# Interface replacements in a minibinder against 5-hydroxyisourate hydrolase

The starting design was a 92-residue minibinder that rested its first and third helices against strands and adjoining loops of 5-hydroxyisourate hydrolase from Drosophilinae. All structures and changes in binding were computed by a model, and none was measured.

Target sequence: MDARKFSTHILDTSVGKAAANVRVTVSRLDEIQEWRSLRAAQTDADGRCLLLEPGQFPGGIYKLTFHVGAYYAERNVRTLYPAIDLIVDCSENQNYHIPLLLNPFGYSTYRGT

Starting binder sequence: MNLTEIGEEALEVAKRMARMEGEDDLAESLKIEKASGESVTYKVKDKNGKEKTITIDKYGNPSIEEADPKAHLALLLLANIFNNFLHKYILN

Computed backbone of the complex, before any changes:
């Protein structure tokens, strides 16, 4: 498990472009069932973000928070989403790449490669 | 824009975004098979070269005959893009 990485890719389908400079925060569910904040990162110019590096990604249940409200506010676009939370079970010994397909009115997510 | 025009624009956006994910073969195979005021039907090839059919109805509800991860990405892209266009052009 320690060799694997946790990553995302945000695509803004409303404009057909990668969503750059989106803040993403990562939390892990601890043994007393509380979320512990681990990291905050931002997507790069290609909309990609490494969330947890090899050696820093133990098995467990994680929450990704995509701060898309601030992204759209900077673009003067209204959205119903101040943020989007995804709870992901990362217990298998493999990489987790979790893209977000985003528009102001809806989103989709899936496990990528 | 009517449903056919939305379907054609969604095709072009979906192909561009599939390429951004590194799915160039998926983008190349994606095409409109038919379109009407009730739905738009697309064809795409999965990782094994088999054709899959994706249908998105006038409410934006997608369907696909089989869940293959590559073809499923095409479905997700199209559905998300339709959702945006339907809110932008039909529901306003």
């Amino acid at each position: 498990m320690d060799a694997r990485k946790f990553s995302t890719h945000i695509l803004d389908t409303s404009v057909g472009k990668a969503a750059a400079n989106v803040r993403v925060t990562v939390s892990r569910l601890d043994e007393i069932q509380e979320w512990r904040s681990l990291r905050a990162a931002q997507t790069d110019a290609d909309g990609r973000c490494l969330l947890l590096e090899p050696g820093q990604f133990p098995g467990g249940i994680y929450k990704l928070t995509f701060h898309v409200g601030a992204y759209y506010a900077e673009r003067n676009v209204r959205t119903l989403y101040p943020a989007i939370d995804l709870i992901v079970d990362c217990s298998e010994n493999q990489n987790y790449h979790i893209p977000l397909l985003l528009n102001p009115f809806g989103y989709s997510t899936y496990r990528g490669t | 824009m009517n449903l056919t025009e939305i379907g054609e624009e969604a095709l072009e956006v979906a192909k561009r975004m599939a390429r951004m994910e590194g799915e160039d073969d998926l983008a190349e195979s994606l095409k409109i098979e038919k379109a009407s005021g009730e739905s738009v039907t697309y064809k795409v090839k999965d990782k094994n070269g088999k054709e899959k059919t994706i249908t998105i109805d006038k409410y934006g509800n997608p369907s696909i005959e089989e869940a293959d991860p590559k073809a499923h990405l095409a479905l997700l892209l199209l559905a998300n893009i339709f959702n945006n266009f339907l809110h932008k052009y039909i529901l306003n």

On binder helix 1, R16 hydrogen-bonded to the backbone of target G16, and M17 lay across target L11, D12, T13, G16 and K17. Binder M20 touched target L11 and K17 and made a backbone hydrogen bond to target R48, while binder E21 hydrogen-bonded to target H9.

On binder helix 3, L73 and L76 met target Y110, L77 met target L101, and I81 met target T13. Binder N80 hydrogen-bonded to target T13, N103 and the L101 backbone, and binder N83 also bonded to target N103. Further along, binder N84 rested against target S14 and N103, and binder H87 against target F105.

Each candidate carried replacements in the binder and was compared with the parent sequence, meaning the best design up to that point.

Candidate 1. H87I was predicted to impair binding. The histidine had rested against target F105, and its flat ring may have suited that aromatic neighbour better than a branched aliphatic chain. The candidate could not be placed reliably on the target, so the isoleucine's contacts were unknown.

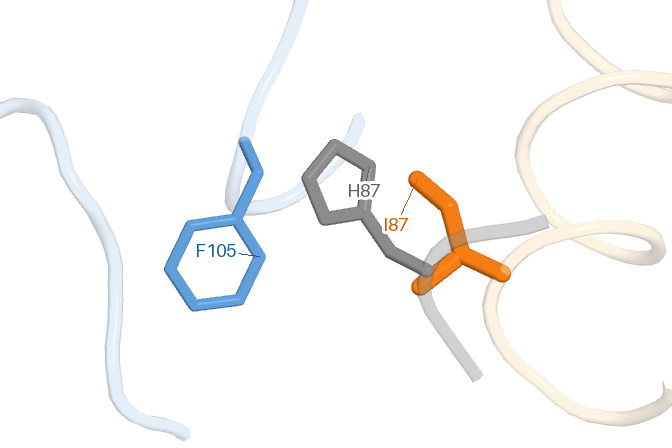
Binder replacement H87I beside target F105, with the old side chain in gray, the new one in orange and the target in blue. Throughout, dashed lines are the polar contacts of just the one model drawn; only those that persist from model to model count as bonds in the text.

Candidate 2. M20D with L76Q came out far behind in the prediction. The parent's methionine had covered target L11 and K17, and its leucine had met target Y110. No dependable arrangement emerged for the new complex. Making a hydrophobic contact polar on both helices probably raised the cost of shedding water, though the loss could not be divided between the replacements.

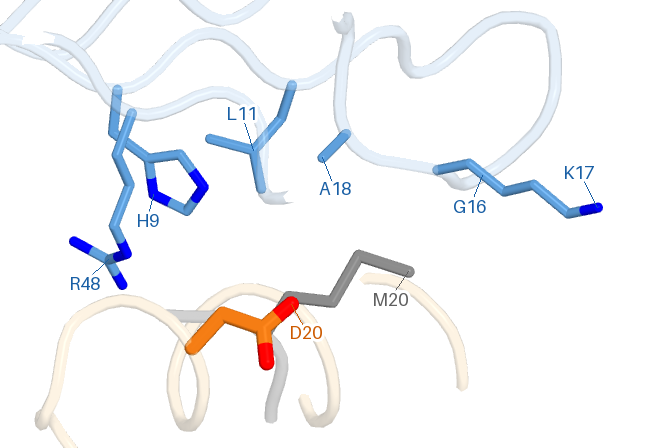
M20D, shown with target L11, K17, R48 and their neighbours.

Candidate 3. Together, L76V, N80M and N83Y were predicted to impair binding, and the binder's position became uncertain. Methionine could not reproduce the side-chain hydrogen bonds from binder N80 to target T13, N103 and the L101 backbone, which made it a plausible cause. However, the other replacements also shortened the side chain facing target Y110 and removed another asparagine bonded to target N103.

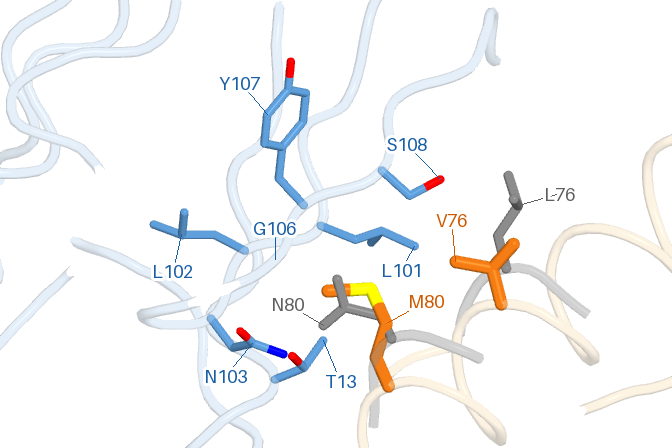
N80M and L76V, with target residues including T13, L101, N103 and S108.

Candidate 4. The prediction put L77V behind the parent sequence. The leucine had leaned on target L101. Valine is also hydrophobic, but it is shorter and less favorable in a helix, so reach or helix stability may have suffered. The modelled complex was too uncertain to distinguish these explanations.

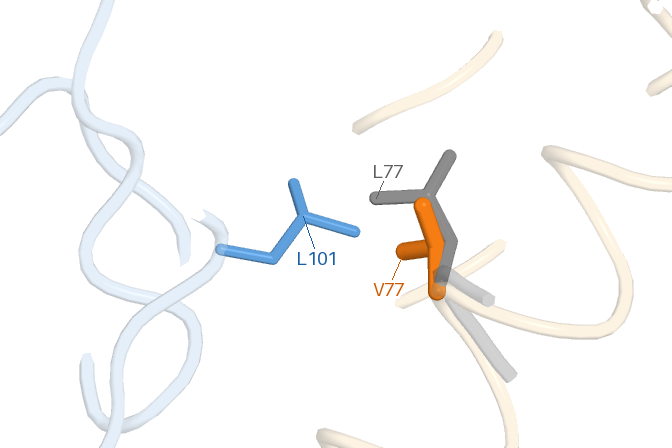
L77V opposite target L101.

Candidate 5. N84Q was predicted to impair binding severely. The asparagine had fitted against target S14 and N103, and glutamine carries the same amide on a longer, more flexible chain. That may have misplaced the polar group, but with no trustworthy structure for the candidate, the contacts did not explain so large a loss.

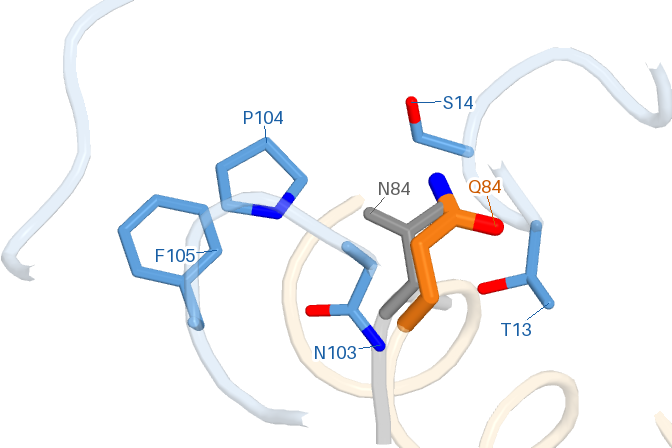
N84Q among target T13, S14, N103, P104 and F105.

Candidate 6. M20D paired with E21H came out behind in the prediction. The histidine kept a hydrogen bond to target H9 and added one to target Y110. The aspartate, however, only grazed target G16, giving up the methionine's contacts with target L11, K17 and R48, and binder M17 lost touch with target D12. The lost packing probably outweighed the new bond, although neither replacement was tested alone.

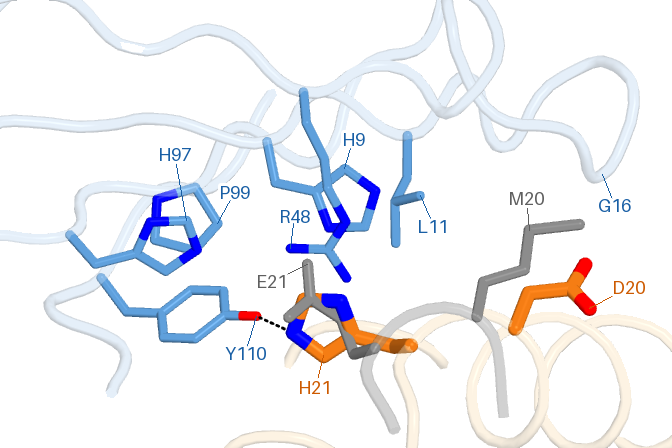
E21H and M20D near target H9, L11, G16, R48 and Y110.

Candidate 7. The combination of R16I, L77V and N84E fell far behind in the prediction and yielded no reliable placement. Isoleucine could not supply the arginine's hydrogen bond to the backbone of target G16, and glutamate introduced a charge at the position facing target S14 and N103. Since L77V alone had cost less, one or both of these probably added to the damage.

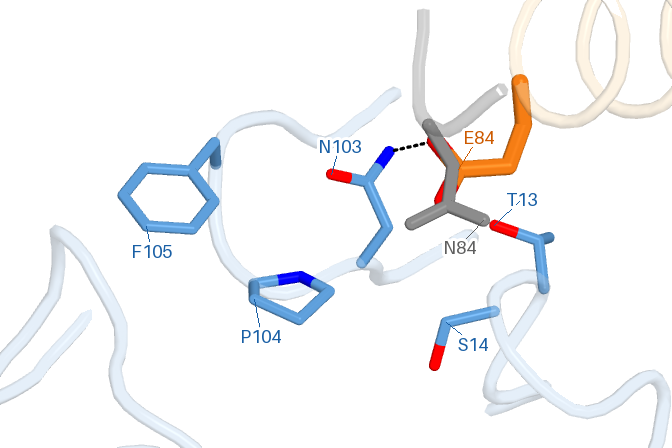
N84E beside target S14, N103 and nearby loop residues.

Candidate 8. E21R, L77K and N83S were together predicted to impair binding greatly. The original residues had contacted target H9, L101 and N103, respectively, and the new contacts could not be established. A charged lysine facing the target's leucine was one likely liability, but the charge reversal and the shorter serine could also have contributed.

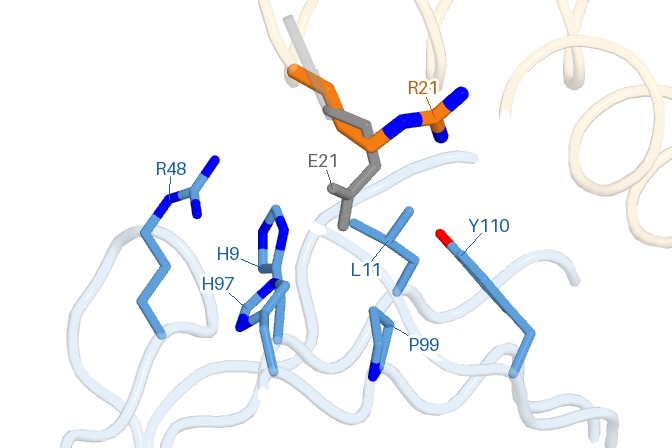
E21R, with the candidate overlaid on the parent's pose, near target H9, L11, R48 and Y110.

Candidate 9. E21M was predicted to improve binding. The glutamate's hydrogen bond to target H9 disappeared, and the methionine settled against target L11 and Y110 instead. This patch apparently rewarded nonpolar contact more than a hydrogen bond from a carboxylate, which is costly to withdraw from water. The candidate became the parent sequence.

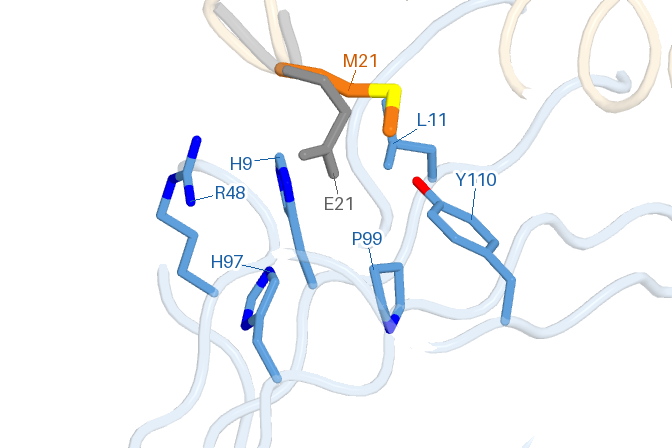
E21M facing target H9, L11, Y110 and surrounding residues.

Candidate 10. L77R came out far behind the new parent in the prediction. It put a long, charged side chain where leucine had met target L101, and the model found no convincing fit for the binder. Taken with the valine and lysine candidates, this suggested that the position needed both the shape and the hydrophobicity of leucine.

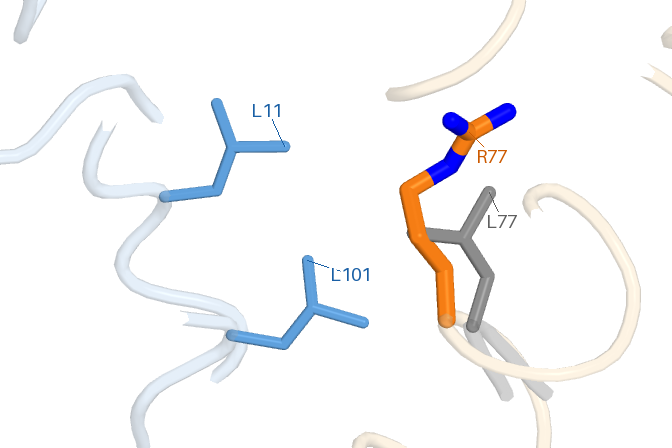
L77R next to target L11 and L101.

Candidate 11. M17A with M21V was predicted to impair binding. Binder M17 had spanned target L11, D12, T13 and G16, whereas alanine scarcely reached target L11. The valine held on to target L11 but not Y110, and the hydrogen bond from binder N83 to target N103 was also lost. The shorter side chains probably left the interface underfilled, with neither one's share isolated.

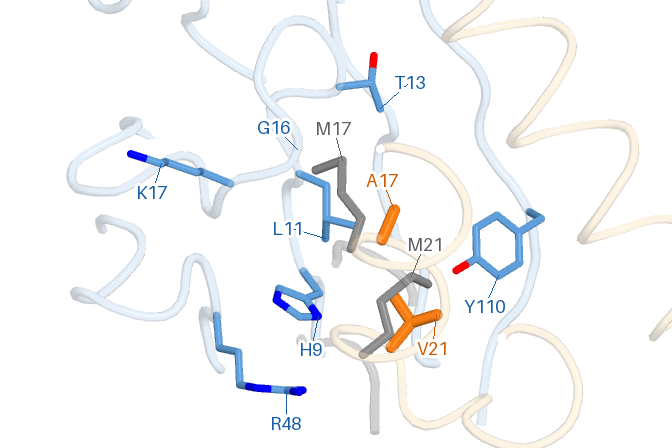
M21V and M17A, with target residues including L11, T13, G16 and Y110.

Candidate 12. V13R came out ahead in the prediction. Valine had made only glancing contact with target T13 and G16. Arginine reached far enough to hydrogen-bond to the backbone of target T13 and S14 while lying along target V15 and G16. Backbone carbonyls in a loop are good partners for a guanidinium group, which likely explained the gain. V13R was carried forward alongside E21M.

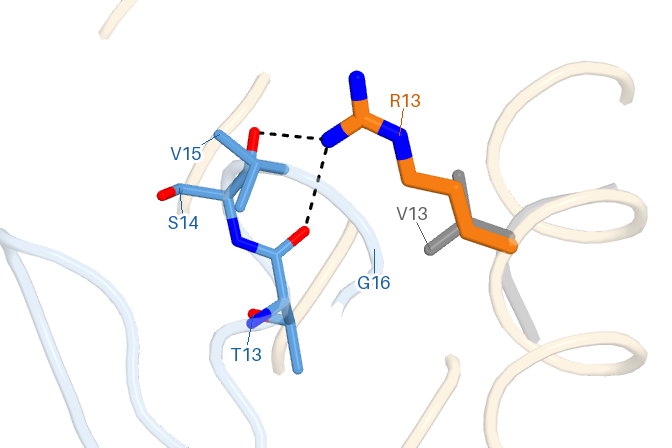
V13R beside target T13, S14, V15 and G16.

Candidate 13. P69E, N84Y and K88D were jointly predicted to improve binding, and all three entered the parent sequence. The tyrosine retained contact with target S14 and N103 and extended it to target P104 and F105, while binder R16 gained packing against target G16. Binder E69 merely brushed target T113, and binder D88, like the lysine before it, hardly met target F105. The tyrosine was the likeliest contributor, since its ring offered a broad surface that glutamine and glutamate lacked, but it was never tested alone.

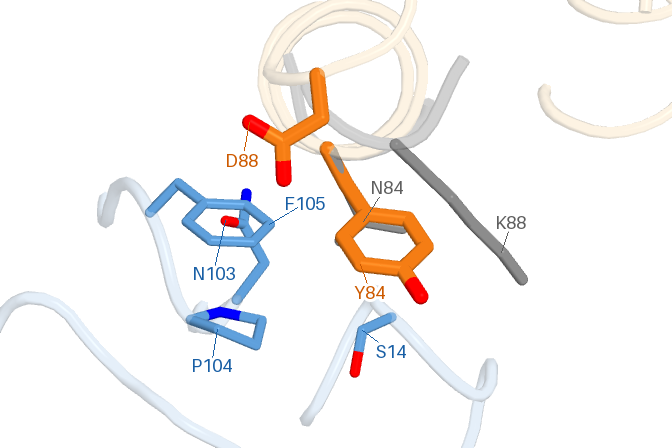
N84Y and K88D with target S14, N103, P104 and F105.

Candidate 14. M21E, which restored the starting residue, was predicted to impair binding sharply. The glutamate hydrogen-bonded to target H9 and H97, and binder R13 picked up contact with target V15, but the methionine's packing against target L11 and Y110 was gone. This mirrored candidate 9 and strengthened the inference that nonpolar contact mattered more here than hydrogen bonding.

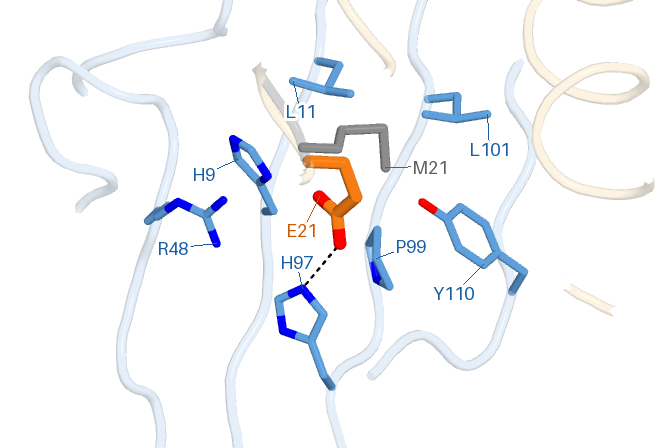
M21E near target H9, L11, H97 and Y110.

Candidate 15. R13S finished far behind in the prediction. Serine only skimmed target T13 and G16 and made none of the arginine's bonds to the backbone of target T13 and S14. Binder N83 also lost its bond to target N103. Polarity alone seemed insufficient, as serine, like the original valine, was too short to engage the loop.

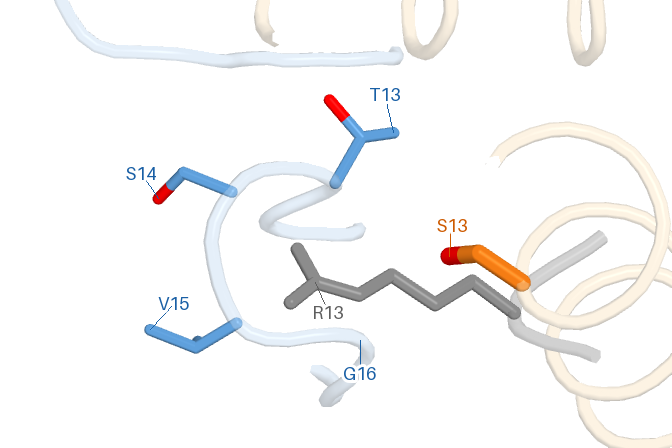
R13S opposite target T13, S14, V15 and G16.

Candidate 16. With L76R, the design came out behind in the prediction. Arginine still lay against target Y110, and binder R13 and M20 gained contact with target V15 and A18, respectively. However, binder M17 parted from target D12, and hydrogen bonds were lost from the binder M20 backbone to target R48 and from binder N83 to target N103. The larger, charged residue may have shifted how both helices sat.

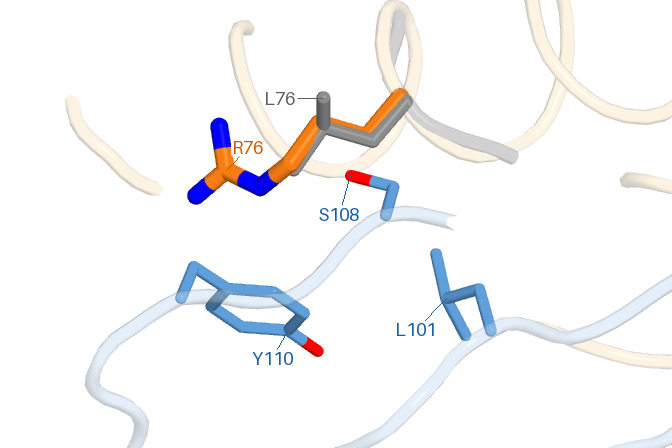
L76R with target L101, S108 and Y110.

Candidate 17. M21L combined with E69S was predicted to improve binding, and both were kept. The leucine nestled against target H9 and L11, where methionine had met target L11 and Y110, and binder R13 gained contact with target V15. The serine made no lasting contact, giving up the glutamate's faint touch on target T113. A less flexible hydrophobic residue at binder position 21 may have fitted better, but its effect could not be separated from that of E69S.

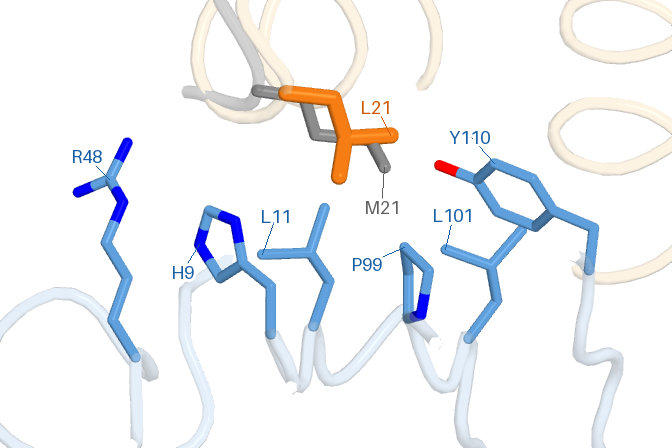
M21L amid target H9, L11, Y110 and neighbouring residues.

Candidate 17 was the best design overall. It differed from the start by V13R, E21L, P69S, N84Y and K88D, came out far ahead of it in the prediction, and had a confidently modelled interface.

Final binder sequence: MNLTEIGEEALERAKRMARMLGEDDLAESLKIEKASGESVTYKVKDKNGKEKTITIDKYGNPSIEEADSKAHLALLLLANIFNYFLHDYILN

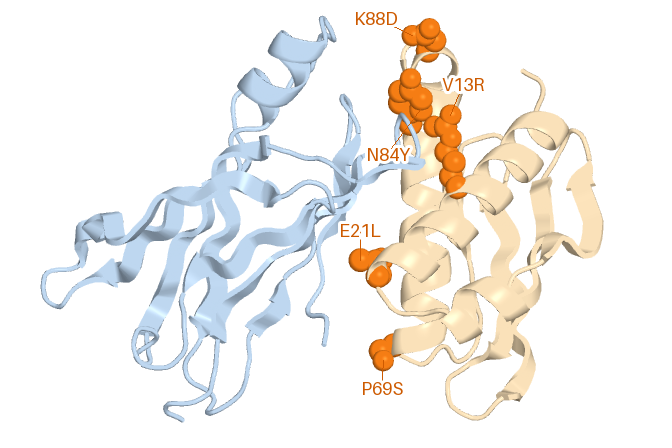
The whole final complex, with the target in pale blue, the binder in pale orange and the side chains that differ from the start as orange spheres.

On binder helix 1, the predictions favored a long hydrogen-bond donor, arginine, at position 13 to reach the backbone of target T13 and S14, with binder R16 retained beside target G16. They also favored sizeable hydrophobic residues around target L11: methionine at binder positions 17 and 20, and leucine or methionine at 21. The evidence was most direct for positions 13 and 21, which were each changed alone.

On binder helix 3, the favored pattern was leucine at 76 and 77 against target Y110 and L101, asparagine at 80 and 83 bonding to target N103, and rings at 84 and 87, tyrosine and histidine, against target F105. Support for the asparagines and the tyrosine came only from combined replacements, and binder L73 and I81 supplied nonpolar contacts but were never varied. The predictions disfavored charged residues at binder positions 20, 21, 76 and 77, shortened side chains at 13, 17 and 77, glutamine or glutamate at 84, and isoleucine at 87. Around target L11, they favored keeping hydrophobic packing even when a polar replacement offered new hydrogen bonds.